Designing a minibinder against a Cro/CI family regulator

Let's begin with a histidine, the only one in our target, a bacterial transcriptional regulator of the Cro/CI family. It sits on a loop beside a hydrophobic helical surface, and our 68-residue minibinder starts out lying across both.

Here is the target: MRNFIPAKKRVDVSPGESVRIIRELQGLTQTQLSELCGIPQTTISGIETGRINLGVERAKALAIALRCHPAVLVFPGWEVPNAA

And here is the starting binder: ESIAERFERKIRAAGGDKEEIIRILEEFAEENPELLKEVLARLMDKKRYGPPVMQAVIKFVKMLREAQ

Here is the predicted structure of the unmutated complex.
């Protein structure tokens, strides 16, 4: 009987999902993000879907273009220990 | 003080607690759905907020997408 856990409000987010969500929150198309960061649009699509791994150099370029901290992209599932 | 500014004060008072930030976002979305896009954009401003706030926003957006 494994149904005692109520609906979870927290989900894991992959690096690619983070890129897509941030891009969409800023109202950018993949082509517009490509123009901002110099990464080909097809590579951005692959990164967002998980077909292409997000490496450190591309994460830095994307973080600059998306105006977010690189840690948001590189460590999406990392939970800060209760640092209060 | 605007509704959005009062909301941001609540977010800052949460001190990086992602679960609390998500609760504040859920309450705001119920009370002020028309302002939700605006406040999410404000929270994604890296000059004002660090990674815990941004990660809470990203998780909140994914939670909304999965609920639909």
């Amino acid at each position: 009987m494994r149904n005692f856990i109520p609906a979870k409000k927290r989900v894991d987010v992959s690096p690619g999902e983070s890129v897509r969500i941030i891009r969409e929150l800023q109202g950018l198309t993949q082509t517009q993000l490509s123009e901002l960061c110099g990464i080909p649009q097809t590579t951005i699509s692959g990164i967002e879907t998980g077909r292409i791994n997000l490496g450190v150099e591309r994460a830095k370029a994307l973080a600059i273009a998306l105006r977010c901290h690189p840690a948001v992209l590189v460590f999406p599932g990392w939970e800060v220990p209760n640092a209060a | 003080e605007s509704i959005a500014e009062r909301f941001e004060r609540k977010i800052r008072a949460a001190g990086g607690d992602k679960e609390e930030i998500i609760r504040i976002l859920e309450e705001f979305a119920e009370e002020n759905p028309e302002l939700l896009k605006e406040v999410l954009a404000r929270l994604m401003d890296k000059k004002r907020y660090g990674p815990p706030v941004m990660q809470a926003v990203i998780k909140f957006v994914k939670m909304l997408r999965e609920a639909q």

Every structure and every effect on binding here is computed, and none is measured. In the starting model, the binder's fourth helix runs from that histidine, His69, across the target's Ile21, Ile22, Val13 and Val11, with helices 2 and 3 also making contact. Each mutant is built on the best design so far and compared with it.

Mutant 1. I'd call Y49E with M54R a heavy loser for predicted binding. The binder's loop residue Tyr49 starts with a backbone hydrogen bond to the target's His69, while Met54, on helix 4, rests against the target's Cys68, His69 and Val72. Adding charges here may be costly, but the mutant cannot be placed reliably enough to tell.

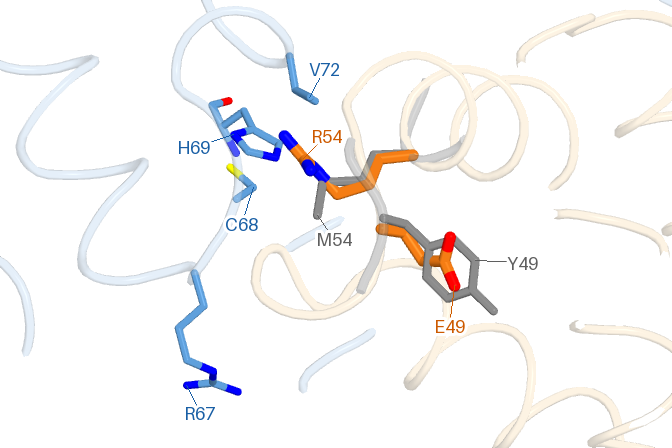
M54R and Y49E, laid onto the earlier pose, with old side chains gray, new ones orange, and the target's Arg67, Cys68, His69 and Val72 blue. In every panel, a dashed line is a polar contact in that particular model; the description keeps to bonds found in a majority of the models.

Mutant 2. The short version for I58W with E66Y: much worse predicted binding. On helix 4, Ile58 nestles among the target's Val13, Ser18, Ile21 and Ile22, whereas Glu66 only grazes Val11. No trustworthy complex emerges. I suspect tryptophan is too bulky for that hollow, though neither change is tested alone.

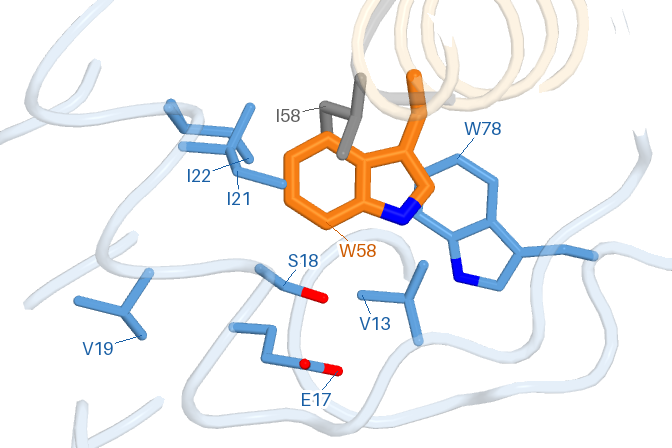
I58W among the target's Val13, Ser18, Ile21 and Ile22.

Mutant 3. The computed effect of P51E with K59R on binding is detrimental. On helix 4, Glu51 keeps proline's contact with the target's His69 and adds Val72, while Arg59, like the lysine, merely brushes the target's Val11 and Val13. These contacts don't explain the decline.

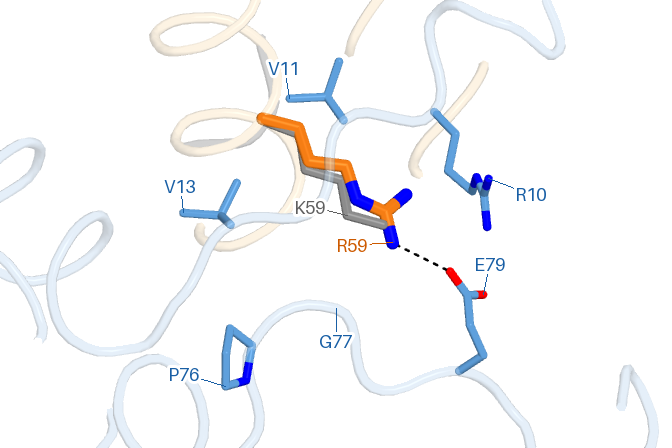
K59R near the target's Val11, Val13, Gly77 and Glu79.

Mutant 4. With M54P and R65F, predicted engagement with the target fades sharply. We replace the methionine lying against the target's His69 and the arginine paired with its Glu24, and the binder's position becomes uncertain. Proline lacks a backbone hydrogen-bond donor, so at position 54 it may distort helix 4.

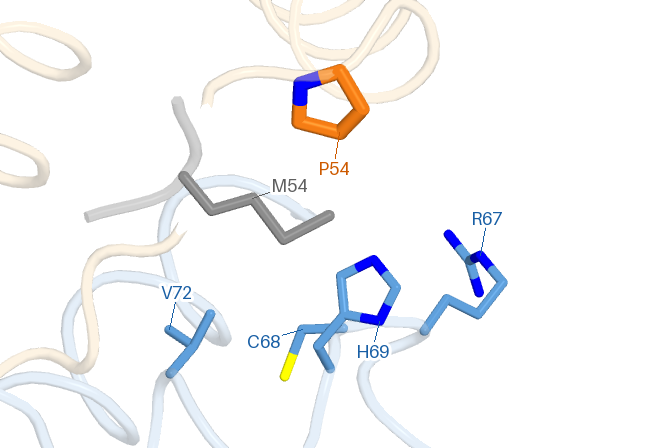
M54P, laid onto the earlier pose, beside the target's Cys68, His69 and Val72.

Mutant 5. I'd call M63S with E66S a loser for predicted binding. On helix 4, Met63 leans on the target's Lys9 and Val11. Ser63 hardly reaches the target, Ser66 makes no lasting contact, and the binder's Gln55 lets go of the target's Val72. Losing methionine's hydrophobic reach is a plausible cause.

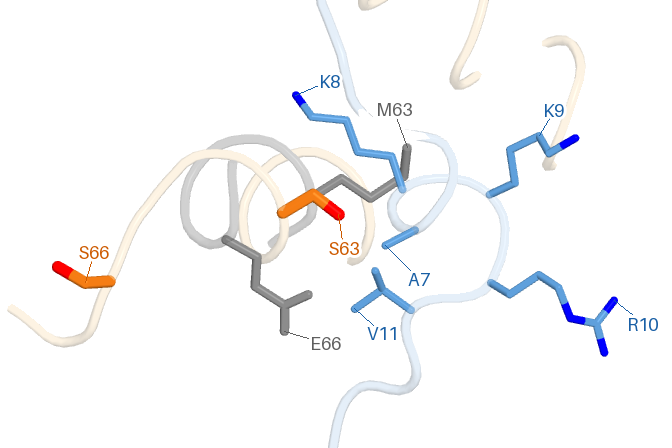
M63S and E66S opposite the target's Lys8, Lys9 and Val11.

Mutant 6. The short version for Y49L with R65V: we expect worse binding. The original residues hold the target's His69 through a backbone hydrogen bond and its Glu24 through a salt bridge. With no dependable placement for the mutant, I can't say which change matters.

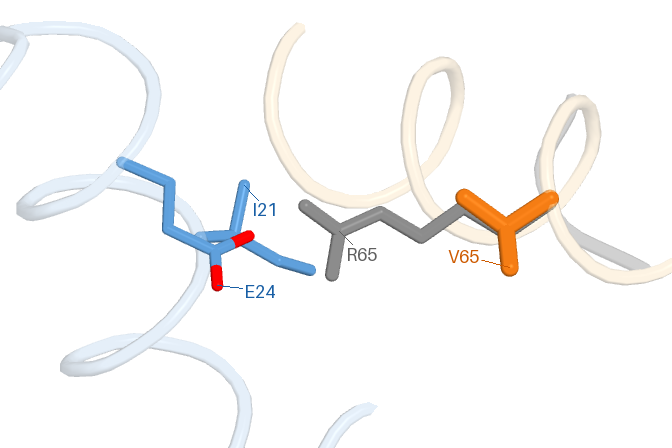
R65V beside the target's Ile21 and Glu24.

Mutant 7. The predicted effect of K18Y with M54Q on binding is strongly favorable. Position 18, on helix 2, moves its hydrogen bond from the target's Trp78 backbone to its Lys9 backbone. Gln54 gives up methionine's contact with the target's Val72, stays against Cys68 and bonds to the His69 backbone. Next door, the binder's Gln55 switches backbone partners from Phe75 to Pro76. Satisfying exposed loop backbone may be the benefit, though I can't divide the credit. We carry both changes forward.

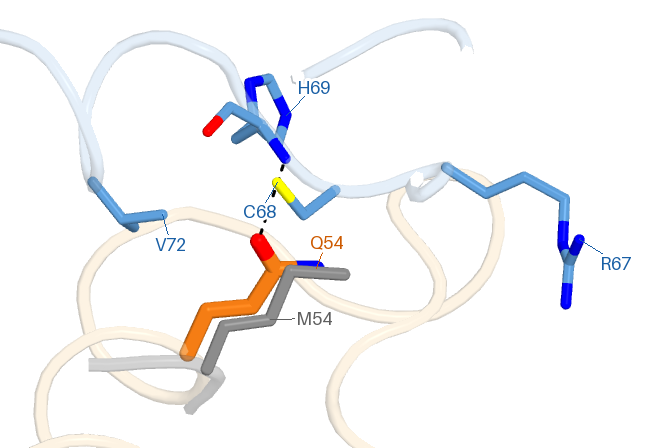
M54Q beside the target's Cys68, His69 and Val72.

Mutant 8. With Q54T and Q55M, modelled engagement falls steeply. Thr54 loses the bond to the target's His69 and scarcely reaches Val72. Met55 exchanges its bond to the target's Pro76 for nonpolar contact with Val72 and Pro76. Threonine may simply be too short to do glutamine's job.

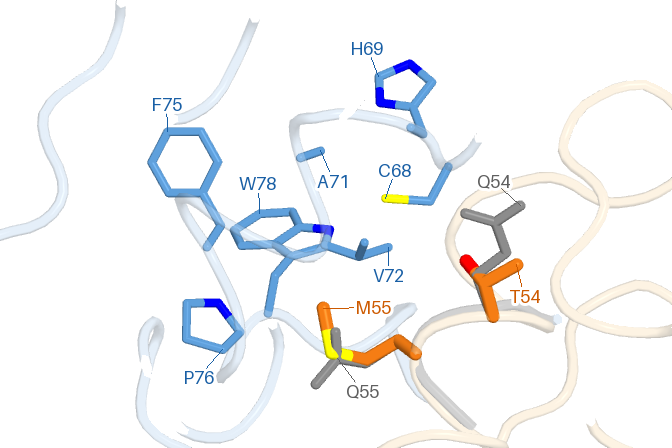
Q55M and Q54T near the target's His69, Val72 and Pro76.

Mutant 9. I'd call Y18D with A41F a predicted loser for binding. On helix 3, Ala41 skims the target's Leu25, and phenylalanine reaches its Gln26. But Asp18 loses the bond to the target's Lys9, and the binder's Lys37 leaves Leu25. Those losses presumably outweigh the new contact.

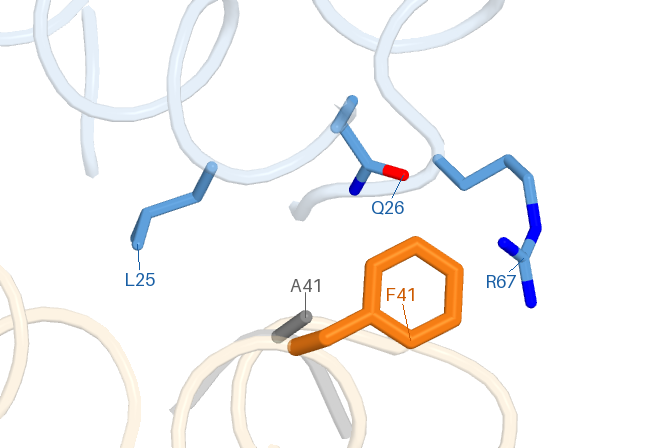
A41F near the target's Leu25, Gln26 and Arg67.

Mutant 10. The short version for E26K with P52A: about the same predicted binding. Position 26, on helix 2, trades a salt bridge with the target's Lys9 for contact with Ile5 and a bond to the Pro6 backbone. Ala52 meets the target's Val80 as proline does. It looks like an even exchange, and we keep neither change.

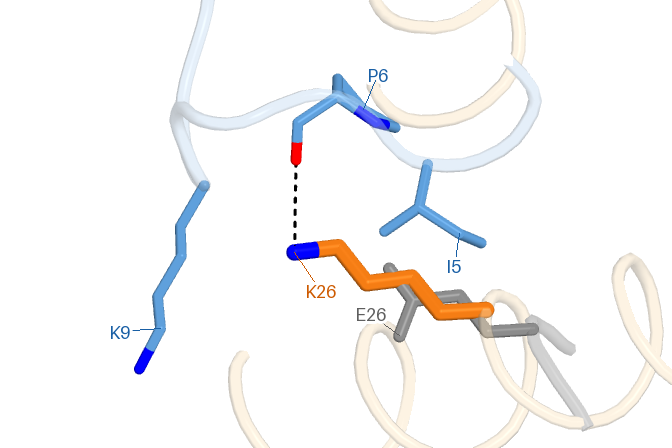
E26K beside the target's Ile5, Pro6 and Lys9.

Mutant 11. The computed effect of K46Y with Q55F on binding is roughly neutral. In the binder's loop, Tyr46 preserves lysine's contacts, including a backbone-to-backbone bond with the target's Arg67. Phe55 loses the bond to the target's Pro76 but spreads over Ala71, Val72, Phe75 and Trp78, which may compensate. The best design so far stands.

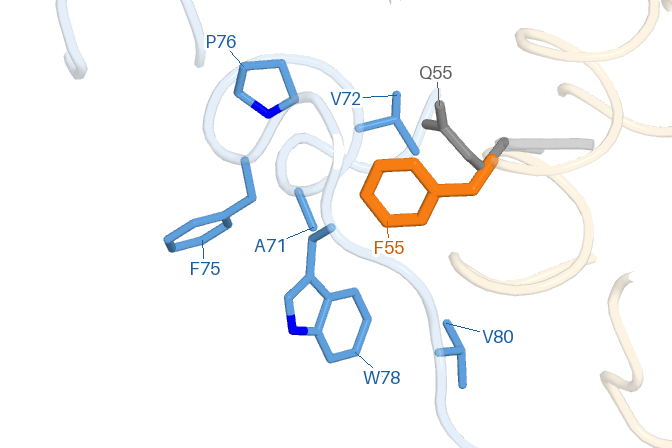
Q55F among the target's Ala71, Val72, Phe75, Pro76 and Trp78.

Mutant 12. With E19M and K62M, predicted engagement weakens greatly. Position 19, on helix 2, loses contact with the target's Lys8. On helix 4, Met62 still covers the target's Val11 and Val13, but lacks lysine's salt bridge to Glu17 and its bond to the Asp12 backbone. Hydrophobic contact alone seems insufficient there.

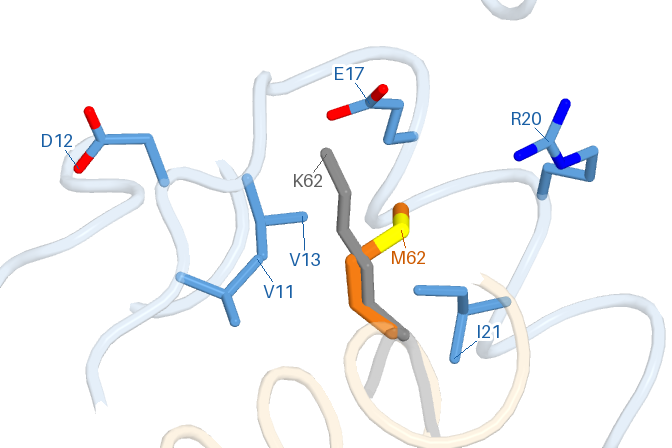
K62M near the target's Val11, Asp12, Val13 and Glu17.

Mutant 13. I'd call A41G with P51S a loser for modelled binding. Position 41 stays at the fringe, while Ser51 keeps the target's His69 but loses Trp78. The binder's Gln55 also drops its bond to Pro76. Glycine might loosen helix 3, and serine offers less hydrophobic surface than proline.

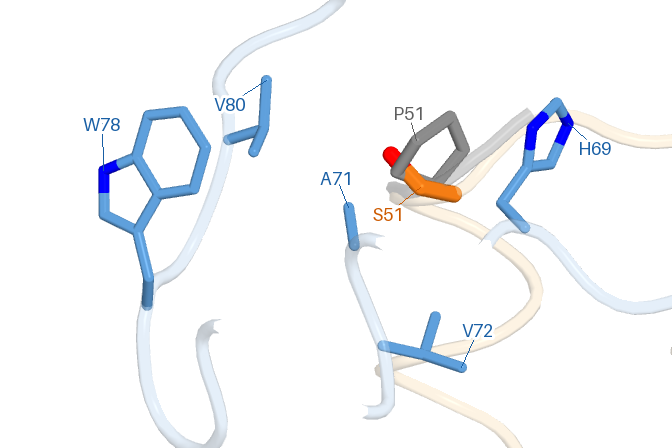
P51S beside the target's His69 and Trp78.

Mutant 14. The short version for Y18K with P51V: weaker binding is expected. Lys18 leaves the target's Lys9 for Glu79, and Val51 keeps the target's His69 while swapping Trp78 for Ala71. The binder's Lys59 also loses a salt bridge to Glu79, so the cost may be spread over several positions.

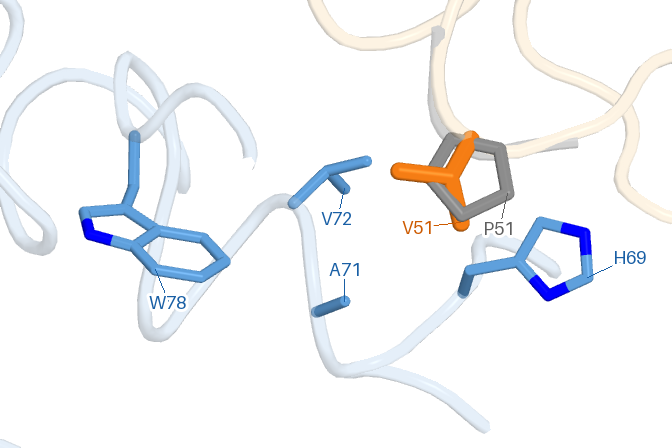
P51V near the target's His69, Ala71 and Trp78.

Mutant 15. The predicted effect of Q55L with K62E on binding is severely detrimental. Leu55 replaces a hydrogen bond with nonpolar contacts on the target's Val72, Pro76 and Trp78. Glu62 puts a negative charge beside the target's Glu17, turning attraction into repulsion. Both mutants lacking Lys62 fare badly, which points to its salt bridge, although each carries a second change.

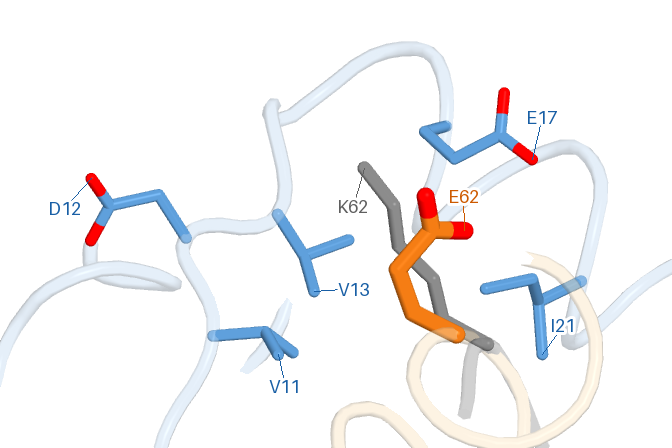
K62E beside the target's Val11, Val13 and Glu17.

Mutant 16. With Y18K and M44L, computed engagement drops a long way. On helix 3, Leu44 retains the target's Ile22 and adds Leu25. Lys18 returns from the target's Lys9 to its Trp78 backbone, and the binder's Lys59 again loses Glu79. Every mutant that gives up Tyr18 declines, suggesting it matters, though it is never changed alone.

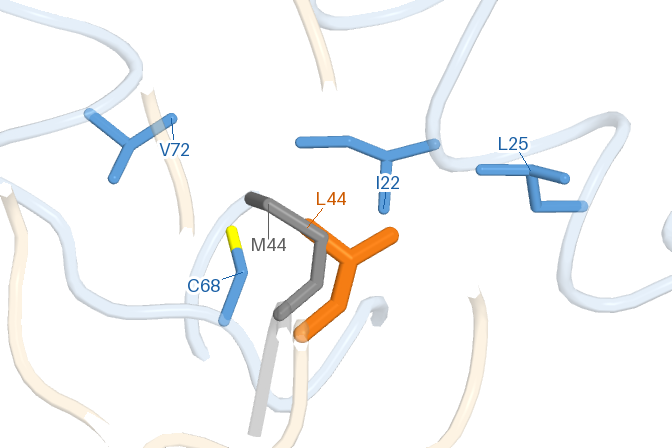
M44L near the target's Ile22 and Leu25.

Mutant 17. I'd call K46P with R65E a winner for predicted binding. Pro46 loses the backbone bond to the target's Arg67 yet still lies along Arg67, Cys68 and His69, perhaps stiffening the binder's loop. Arg65 pairs with the target's Glu24 while sitting near its like-charged Arg20; Glu65 does the reverse. The binder's Lys62 also loses its bond to Asp12, so the contacts offer no simple explanation for the gain. We keep both changes.

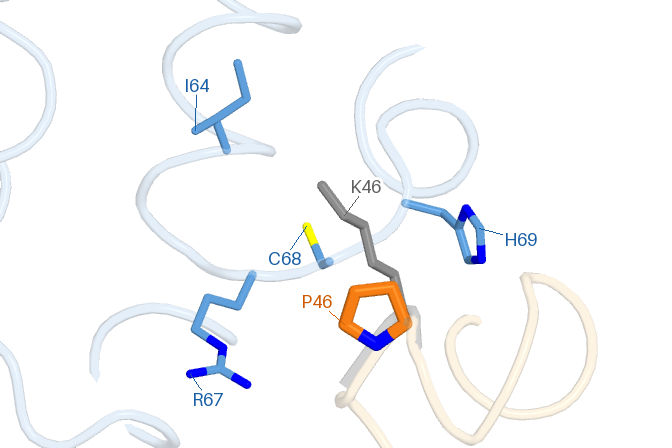
K46P beside the target's Arg67, Cys68 and His69.

That last mutant is the best design overall. It carries K18Y, K46P, M54Q and R65E, its interface is modelled with confidence, and its predicted binding is far better than at the start.

Here is its sequence: ESIAERFERKIRAAGGDYEEIIRILEEFAEENPELLKEVLARLMDPKRYGPPVQQAVIKFVKMLEEAQ

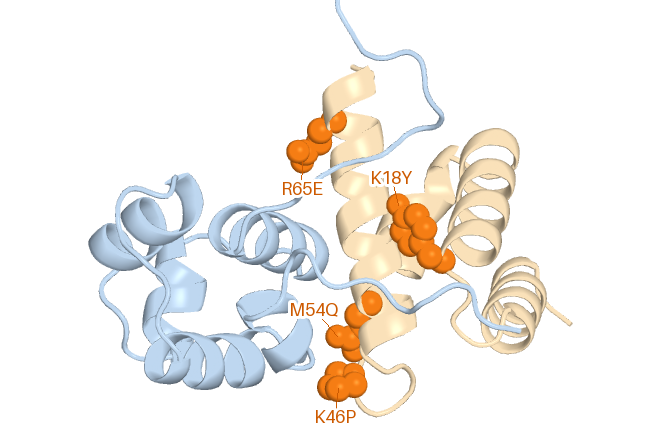
The whole final complex, with the target pale blue, the binder pale orange and the side chains that differ from the start as orange spheres.

So what does this target want? The predictions favor a hydrophobic center, with the binder's Ile58 against the target's Val13 and Ile22, flanked by the binder's Leu40, Met44 and Val61, and a long nonpolar side chain at 63 reaching the target's Val11. Around that, they favor glutamine at 54 for the target's His69 backbone and lysine at 62 for its Glu17. Binder position 55 takes glutamine, though phenylalanine appears tolerated. They also favor tyrosine at 18, despite its having no clear contact in the final model, along with prolines at 46 and 51, and glutamate at 65 facing the target's Arg20.

They argue against great bulk at binder position 58; arginine, proline or threonine at 54; serine at 63; and removing or reversing the charge at 62. Because the changes all come in pairs, take each preference for a single position as an inference.